The target is an Asp/Glu/hydantoin racemase from Bacillota.

Target sequence: MKVGLIHALTSSVPPIEKAFYEIAPEVELVHVMDTELLSMIKREQTQSPQIIRRFSKLIHLVTESKVDCIQFTCSAFNNLTTIFQPMSEVRLFRSDEAMLDVALQYERIGLISTVEETPPVLIHYLRQRKPSIEIQTMVNTEGLQALNRGDQDNHDELVLDMMKQLEPEVDAIVLSQYSLSHLATKVESSIPILTGPKESAKRCLRYLQPVNKN

Starting minibinder: DDDDDDYNYRLLARVEDDDDGTVHEVEAPLYKPADGSRPRTFIMNAEGSDVFFRFEVDGDKVELIEVIR

Here is the predicted structure of the unmutated complex.
Amino acid sequence: MKVGLIHALTSSVPPIEKAFYEIAPEVELVHVMDTELLSMIKREQTQSPQIIRRFSKLIHLVTESKVDCIQFTCSAFNNLTTIFQPMSEVRLFRSDEAMLDVALQYERIGLISTVEETPPVLIHYLRQRKPSIEIQTMVNTEGLQALNRGDQDNHDELVLDMMKQLEPEVDAIVLSQYSLSHLATKVESSIPILTGPKESAKRCLRYLQPVNKN
Amino acid sequence: DDDDDDYNYRLLARVEDDDDGTVHEVEAPLYKPADGSRPRTFIMNAEGSDVFFRFEVDGDKVELIEVIR
Repeated sequence: MKVGLIHALTSSVPPIEKAFYEIAPEVELVHVMDTELLSMIKREQTQSPQIIRRFSKLIHLVTESKVDCIQFTCSAFNNLTTIFQPMSEVRLFRSDEAMLDVALQYERIGLISTVEETPPVLIHYLRQRKPSIEIQTMVNTEGLQALNRGDQDNHDELVLDMMKQLEPEVDAIVLSQYSLSHLATKVESSIPILTGPKESAKRCLRYLQPVNKN
Repeated sequence: DDDDDDYNYRLLARVEDDDDGTVHEVEAPLYKPADGSRPRTFIMNAEGSDVFFRFEVDGDKVELIEVIR
């Protein structure tokens, strides 16, 4: 009945809150935020033992609120589920895997990104699990540049244009970044639009059902 | 009614540290659903600090519950 959310960026809060309020309004949210983690990784150029110990404090703080599961919202820490799951009494969920697991149900996927480095990682995940999957990728790095200078309208216009181009060619669209999530509701689409916040909220709700806890 | 719209808003809190008198500022964007505010717990560090603050947040009502050192 409670989901713990571990954040490293303040910008992840509105998208994941919106997803939970729309999909699982009965779930109570406990947010834990540490704005120093990404700065520490950047300075040290690695996930040092000090950084890992600092992250463990966040798991402890959220566990003290008696959450039923924990959702990470920053992909930079998804690898830590391997370290902390054996020590945790509750399920730890990675930030984006729920979205990609849903995408595997479709034969033709449109993959939209504003970051060039993201698509190869996601394509590898999908093809390793479903070699026959067809993936059409669109990347627009000008969208990220617009977002970084605060030009939300231009960012959104560029991404919406990619969505319109892909819709007739694919069976579902994957929006690779959480910052794109609000656009899933700005287009009337004949096909599913998959987002990390939305699919993570659905997976958490399914997990909280009593039959699935066994 | 303006309350039937959803929107983003900000948690903004200033907390004086009882140990040394330092004033901490905590700011985070939050979401308000169209059908009204939702209560939730928010635990956050002050910028550049190892000190965490636990808040209960319900719309424009923010209550400091605990300072975590």

All structures and binding effects here were computed, not measured, and may be mistaken.

Round 1 tried Gly48His + Ser49Asp + Arg69Lys. The loop backbone at Gly48 and Ser49 hydrogen-bonded to target Glu36 and Arg54, respectively, while Arg69 grazed target Lys57. The predicted outcome, against the starting design, was a loss. His48 bonded to target Thr35, Glu36 and Ser39, so the contacts offered little explanation; perhaps the loop needed glycine's flexibility.

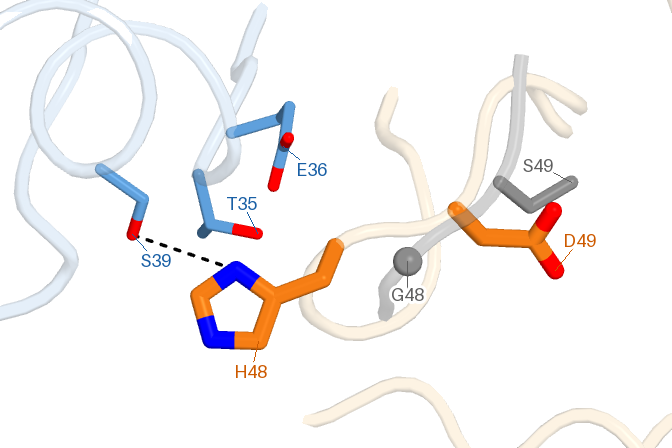
Gly48His + Ser49Asp near target Thr35, Glu36 and Ser39, with old side chains gray, new ones orange and target residues blue. Dashes in these pictures mark polar contacts in a single prediction; a bond that most other predictions lack is treated as absent in the text.

Round 2 tested Val26Ile + Pro29Met + Asn45Ala. Val26 had no stable contact, Pro29 rested on target Thr10 and Pro14, and Asn45 engaged target Met33, Asp34 and Thr35. The set was predicted to be roughly binding-neutral. Met29 added target Ser11, while Ala45 lost the bonds to target Thr35 but kept its backbone pairing, which may have mattered more.

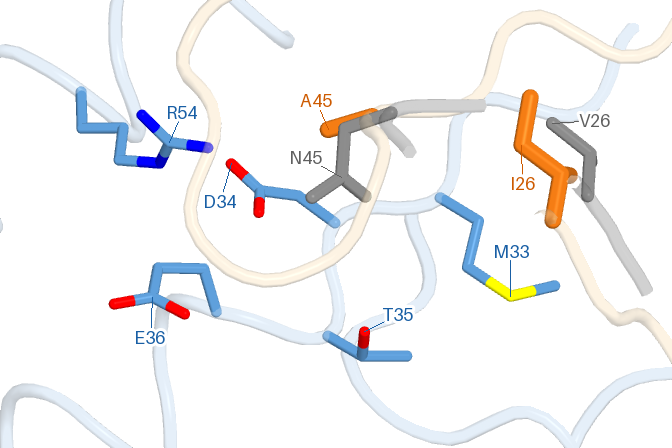
Asn45Ala + Val26Ile, with target Met33, Asp34 and Thr35.

Round 3 made Pro29Asn + Leu30Tyr + Pro39Lys. Beside Pro29 in the second strand, Leu30 brushed target Val13, Pro14 and Glu17; Pro39 had no lasting partner. The modelled effect on binding was negative. Asn29 lost target Thr10, Tyr30 gained nothing, and binder Asp6 lost its salt bridge to target Lys18. Removing two prolines may have loosened the binder.

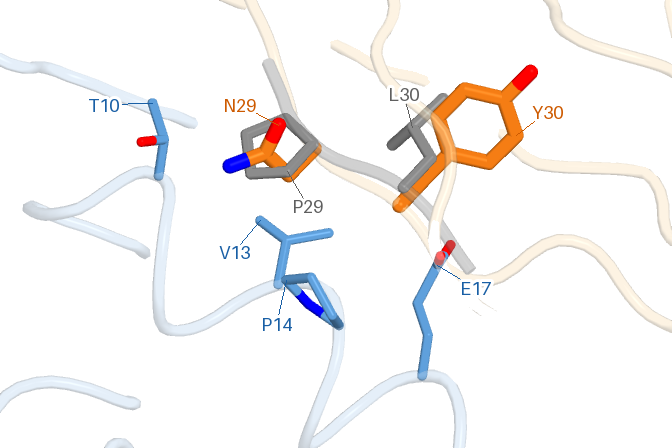
Pro29Asn + Leu30Tyr, with target Thr10, Val13, Pro14 and Glu17.

Round 4 brought Met44Asn + Ser49Thr + Arg54Glu. Met44, in the third strand, lay against target Met33, Ser49 bonded to target Arg54, and the binder's own Arg54 skimmed target Ser65. Relative to the start, the computed outcome was a large loss. Asn44 and Thr49 kept their partners, but Glu54 had none. A polar amide against methionine was one plausible cost.

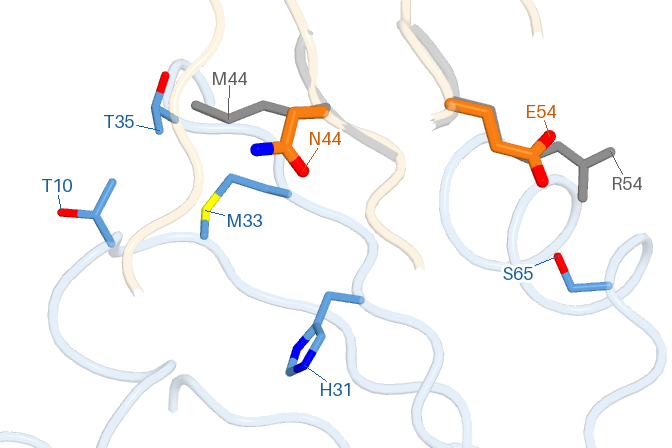
Met44Asn + Arg54Glu, with target Met33 and Ser65.

Round 5 tried Asn8Met + Glu27Gln + Phe52Leu. Asn8 touched target Pro14, Glu27 grazed target Thr10, and Phe52, in the fourth strand, nestled among target Asp34, Lys57, Leu58 and Leu61. The combination was a predicted loss for binding. Met8 disengaged and Leu52 made only glancing contacts, suggesting that leucine was too small to cover this helical patch.

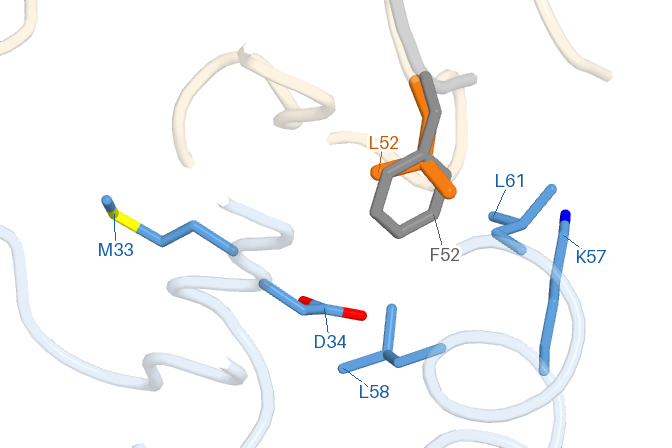
Phe52Leu, with target Asp34, Lys57, Leu58 and Leu61.

Round 6 tested Leu30Thr + Phe42Tyr + Glu47Asp. Leu30 and Glu47 were marginal contacts, whereas Phe42 sat against target Val13, His31 and Met33. The expected effect on binding was negative. Tyr42 hydrogen-bonded to target Glu17 but gave up target Val13 and Met33, as though accommodating the hydroxyl drew the ring off its hydrophobic seat.

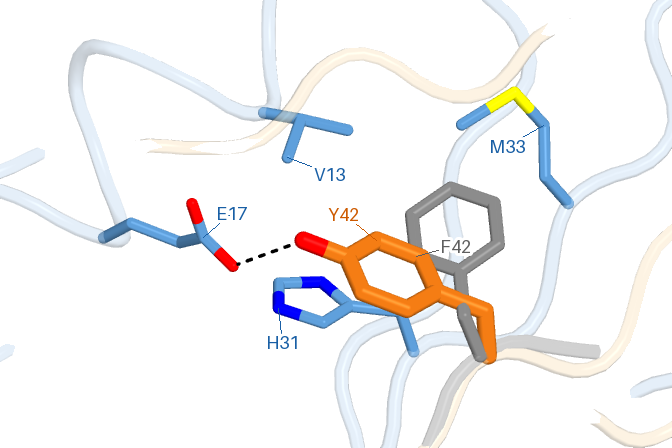
Phe42Tyr, with target Val13, Glu17, His31 and Met33.

Round 7 combined Arg38Gln + Asn45Arg + Phe52Leu. Loop residue Arg38 leaned on target Tyr21, Asn45 bonded to target Met33 and Thr35, and Phe52 covered its helical patch. Against the start, the predicted outcome was a loss. Arg45 formed a salt bridge with target Asp34 but approached the like-charged target Arg54. Gln38 and Leu52 both packed less, probably outweighing the new bridge.

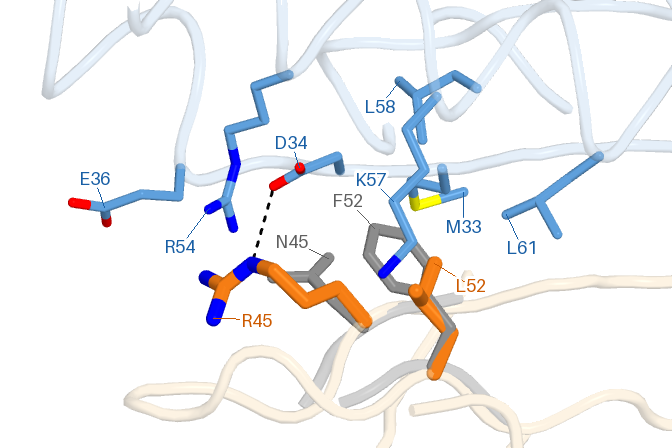
Asn45Arg + Phe52Leu, with target Asp34, Arg54 and Leu61.

Round 8 made Asp18Glu + Arg38Tyr + Asn45His. Asp18 had no stable contact, while Arg38 and Asn45 again began on target Tyr21 and target Met33 to Thr35, respectively. The set was a predicted gain for binding and became the best design so far. Tyr38 lay against target Glu17 and Tyr21 and hydrogen-bonded to the former's backbone. His45 kept the backbone pairing and bonded to both Asp34 and Arg54 of the target, plausibly because a neutral imidazole can donate and accept. Either substitution, or both, could have been responsible.

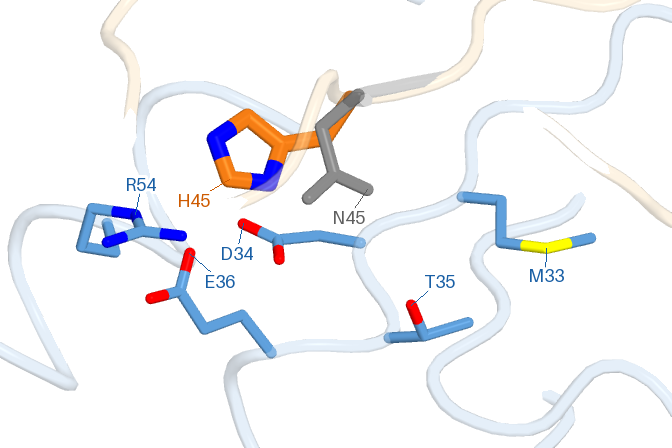
Asn45His, with target Met33, Asp34, Glu36 and Arg54.

Round 9 added Pro29Phe + His45Ile + Arg54Leu to that design. Pro29 touched target Thr10 and Pro14, His45 held its polar network, and binder Arg54 now bonded to target Ser65. Compared with the best design so far, the modelled outcome was a large loss. Phe29 kept proline's partners, but Leu54 disengaged and Ile45 merely touched target Met33. Losing both backbone and side-chain bonds at position 45 probably contributed.

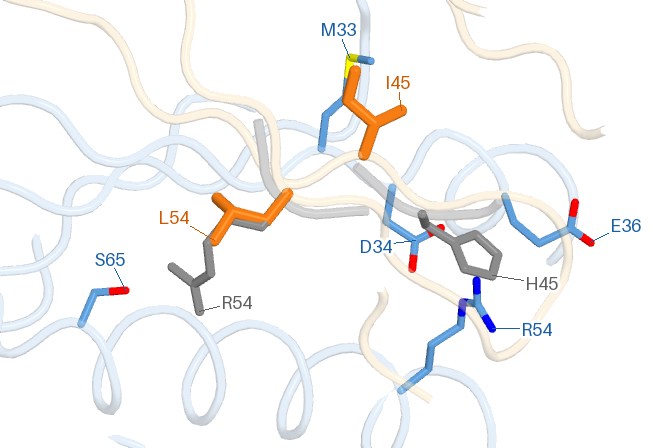
His45Ile + Arg54Leu, with target Met33, Asp34, Arg54 and Ser65.

Round 10 tried Ala13Val + Pro29Val + Leu30Phe. Of these, only Pro29 made firm contact, with target Thr10 and Pro14. The trio was computed to be about binding-neutral. Val29 retained target Pro14 and Phe30 only brushed target Glu17, so the extra bulk apparently found little to grip.

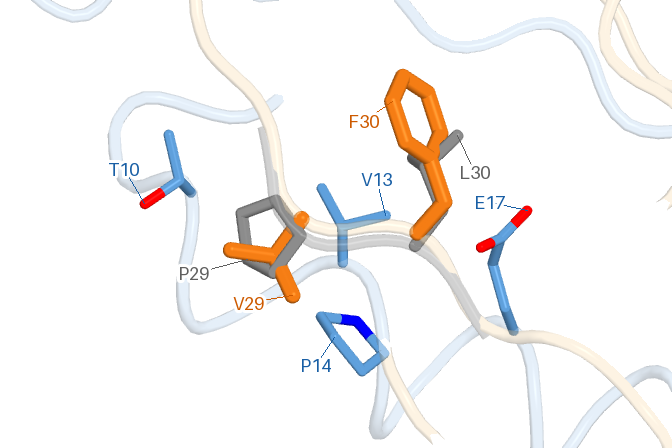
Pro29Val + Leu30Phe, with target Thr10, Pro14 and Glu17.

Round 11 tested Thr22Arg + Pro29Val + Lys32Leu, all in the second strand. Again, only Pro29 engaged the target, at Thr10 and Pro14. The predicted effect on binding was positive, making this the best design so far. Val29 kept target Pro14 and made a backbone hydrogen bond to target Thr10, while Arg22 and Leu32 formed no lasting contacts. Since the same valine featured in the neutral round 10, its companions may have helped indirectly.

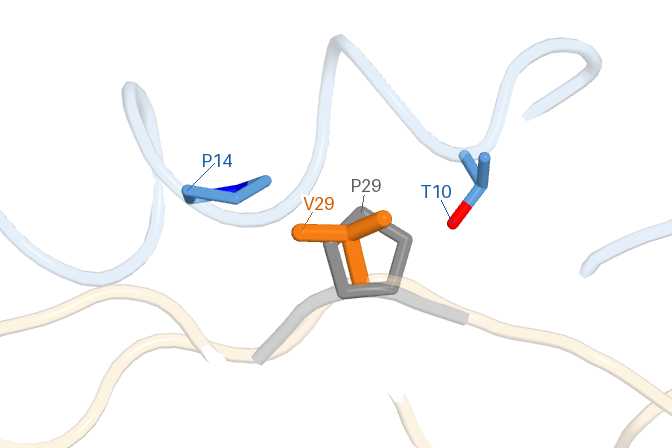
Pro29Val, with target Thr10 and Pro14.

Round 12 applied Asn8Met + Tyr38Val + Met44Leu to the updated design. Asn8 touched target Pro14, Tyr38 held target Glu17 and Tyr21, and Met44 met target Met33. Against round 11, the expected outcome was a large loss. Met8 and Leu44 kept their partners, but Val38 lost its own, pointing to the missing tyrosine as the likeliest cause.

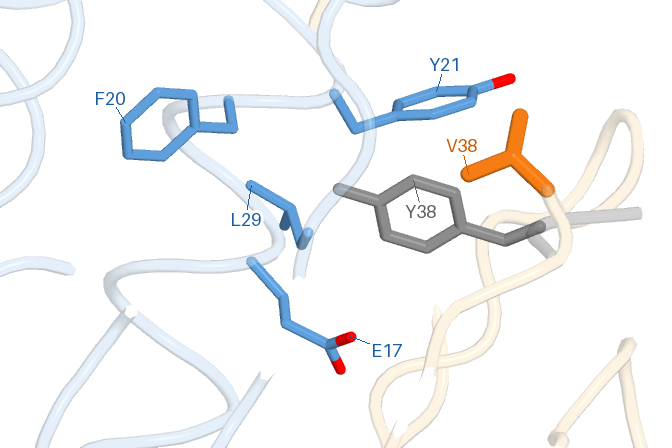
Tyr38Val, with target Glu17 and Tyr21.

Round 13 made Asp35Glu + Arg40Leu + Gly48Glu. Asp35 bonded to target Tyr21 and Gly48 to target Glu36, while Arg40 salt-bridged target Glu17 and lay on target Leu29. The set was a large predicted loss for binding. All those contacts disappeared and the binder shifted on the target. Leu40 touched target Glu17 without balancing its charge, one likely cost among several.

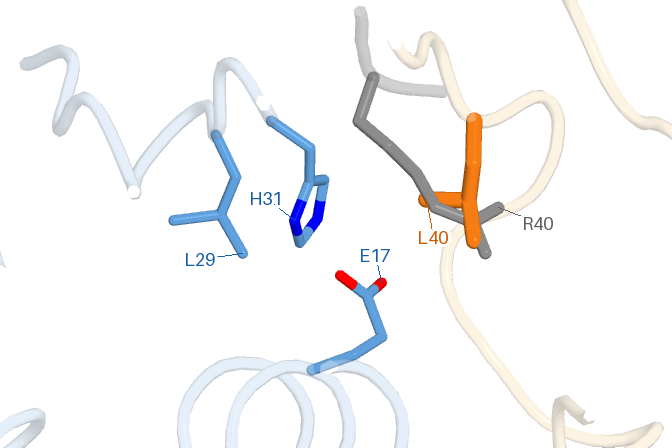
Arg40Leu, with target Glu17, Leu29 and His31.

Round 14 combined Val29Thr + Tyr38Asn + Asp50Trp. Val29 held target Thr10 and Pro14, Tyr38 held target Glu17 and Tyr21, and the Asp50 backbone bonded to target Lys57. The computed effect on binding was strongly negative. Thr29 let go, Trp50 only skimmed the lysine, and Asn38 moved to target Val27 and Glu28, apparently a poor exchange for three anchors.

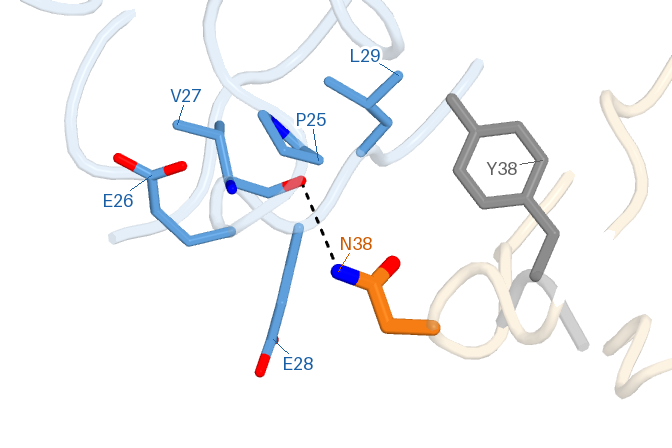
Tyr38Asn, with target Val27 and Glu28 and the old binder overlaid on the new pose.

Round 15 tried Ala28Gly + Leu30Lys + Tyr38Phe. Ala28 and Leu30 made light contacts, while Tyr38 bonded to the backbone of target Glu17. Relative to the best design so far, the predicted outcome was a large loss. Phe38 packed against target Glu17, Tyr21 and Leu29 but lacked that bond. This suggested the hydroxyl mattered, although glycine could also have weakened the second strand.

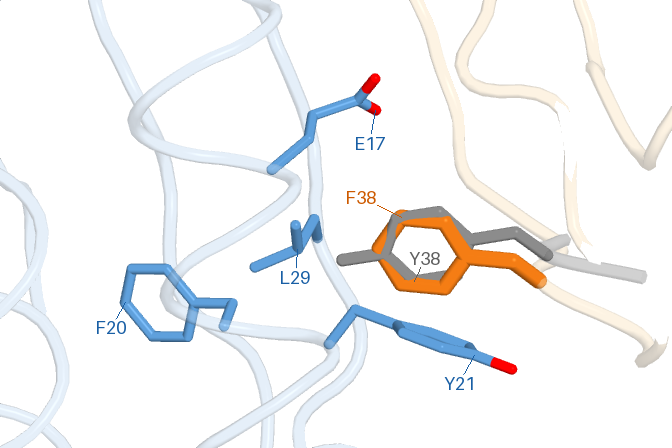
Tyr38Phe, with target Glu17, Tyr21 and Leu29.

Round 16 tested Asn8Leu + Val29Met + Arg40Val. Asn8 and Val29 shared target Pro14, and Arg40 paired with target Glu17. The combination was a large modelled loss for binding. Packing on the proline survived, but Val40 could not form the salt bridge, and binder Met29 and Tyr38 lacked the earlier hydrogen bonds. Leaving target Glu17 without its polar partners was probably costly.

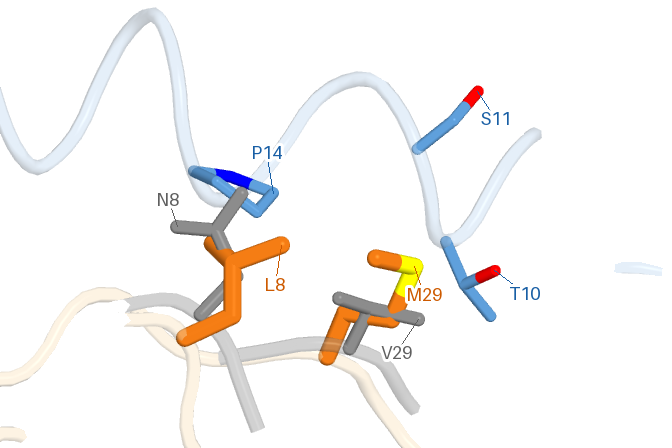
Val29Met + Asn8Leu, with target Thr10, Ser11 and Pro14.

The best design overall came from round 11 and carried Asp18Glu + Thr22Arg + Pro29Val + Lys32Leu + Arg38Tyr + Asn45His. It was predicted to bind better than the start, with a confidently modelled interface.

Final sequence: DDDDDDYNYRLLARVEDEDDGRVHEVEAVLYLPADGSYPRTFIMHAEGSDVFFRFEVDGDKVELIEVIR

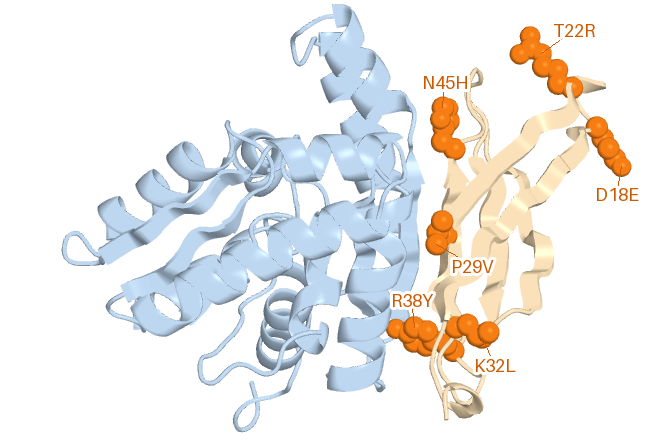
The final complex, with the target pale blue, the binder pale orange and side chains that differ from the start as orange spheres.

The predictions favored a binder whose third strand paired, through the backbones of residues 41, 43 and 45, with target Leu29, His31 and Met33. At one end, they preferred Tyr38, offering a ring and a hydroxyl, and positively charged Arg40, both engaging target Glu17. At the other, they favored His45, hydrogen-bonding to target Asp34 and Arg54, with flexible Gly48 in the following binder loop. Binder Phe42, Met44 and Phe52 supplied hydrophobic packing, and binder Val29 sat comfortably on target Pro14.

They disfavored replacing the binder's Tyr38, removing the charge at 40, adding polarity at 42 or 44, placing isoleucine or arginine at 45, and shrinking Phe52. Because substitutions always came in threes, each of these preferences remained an inference.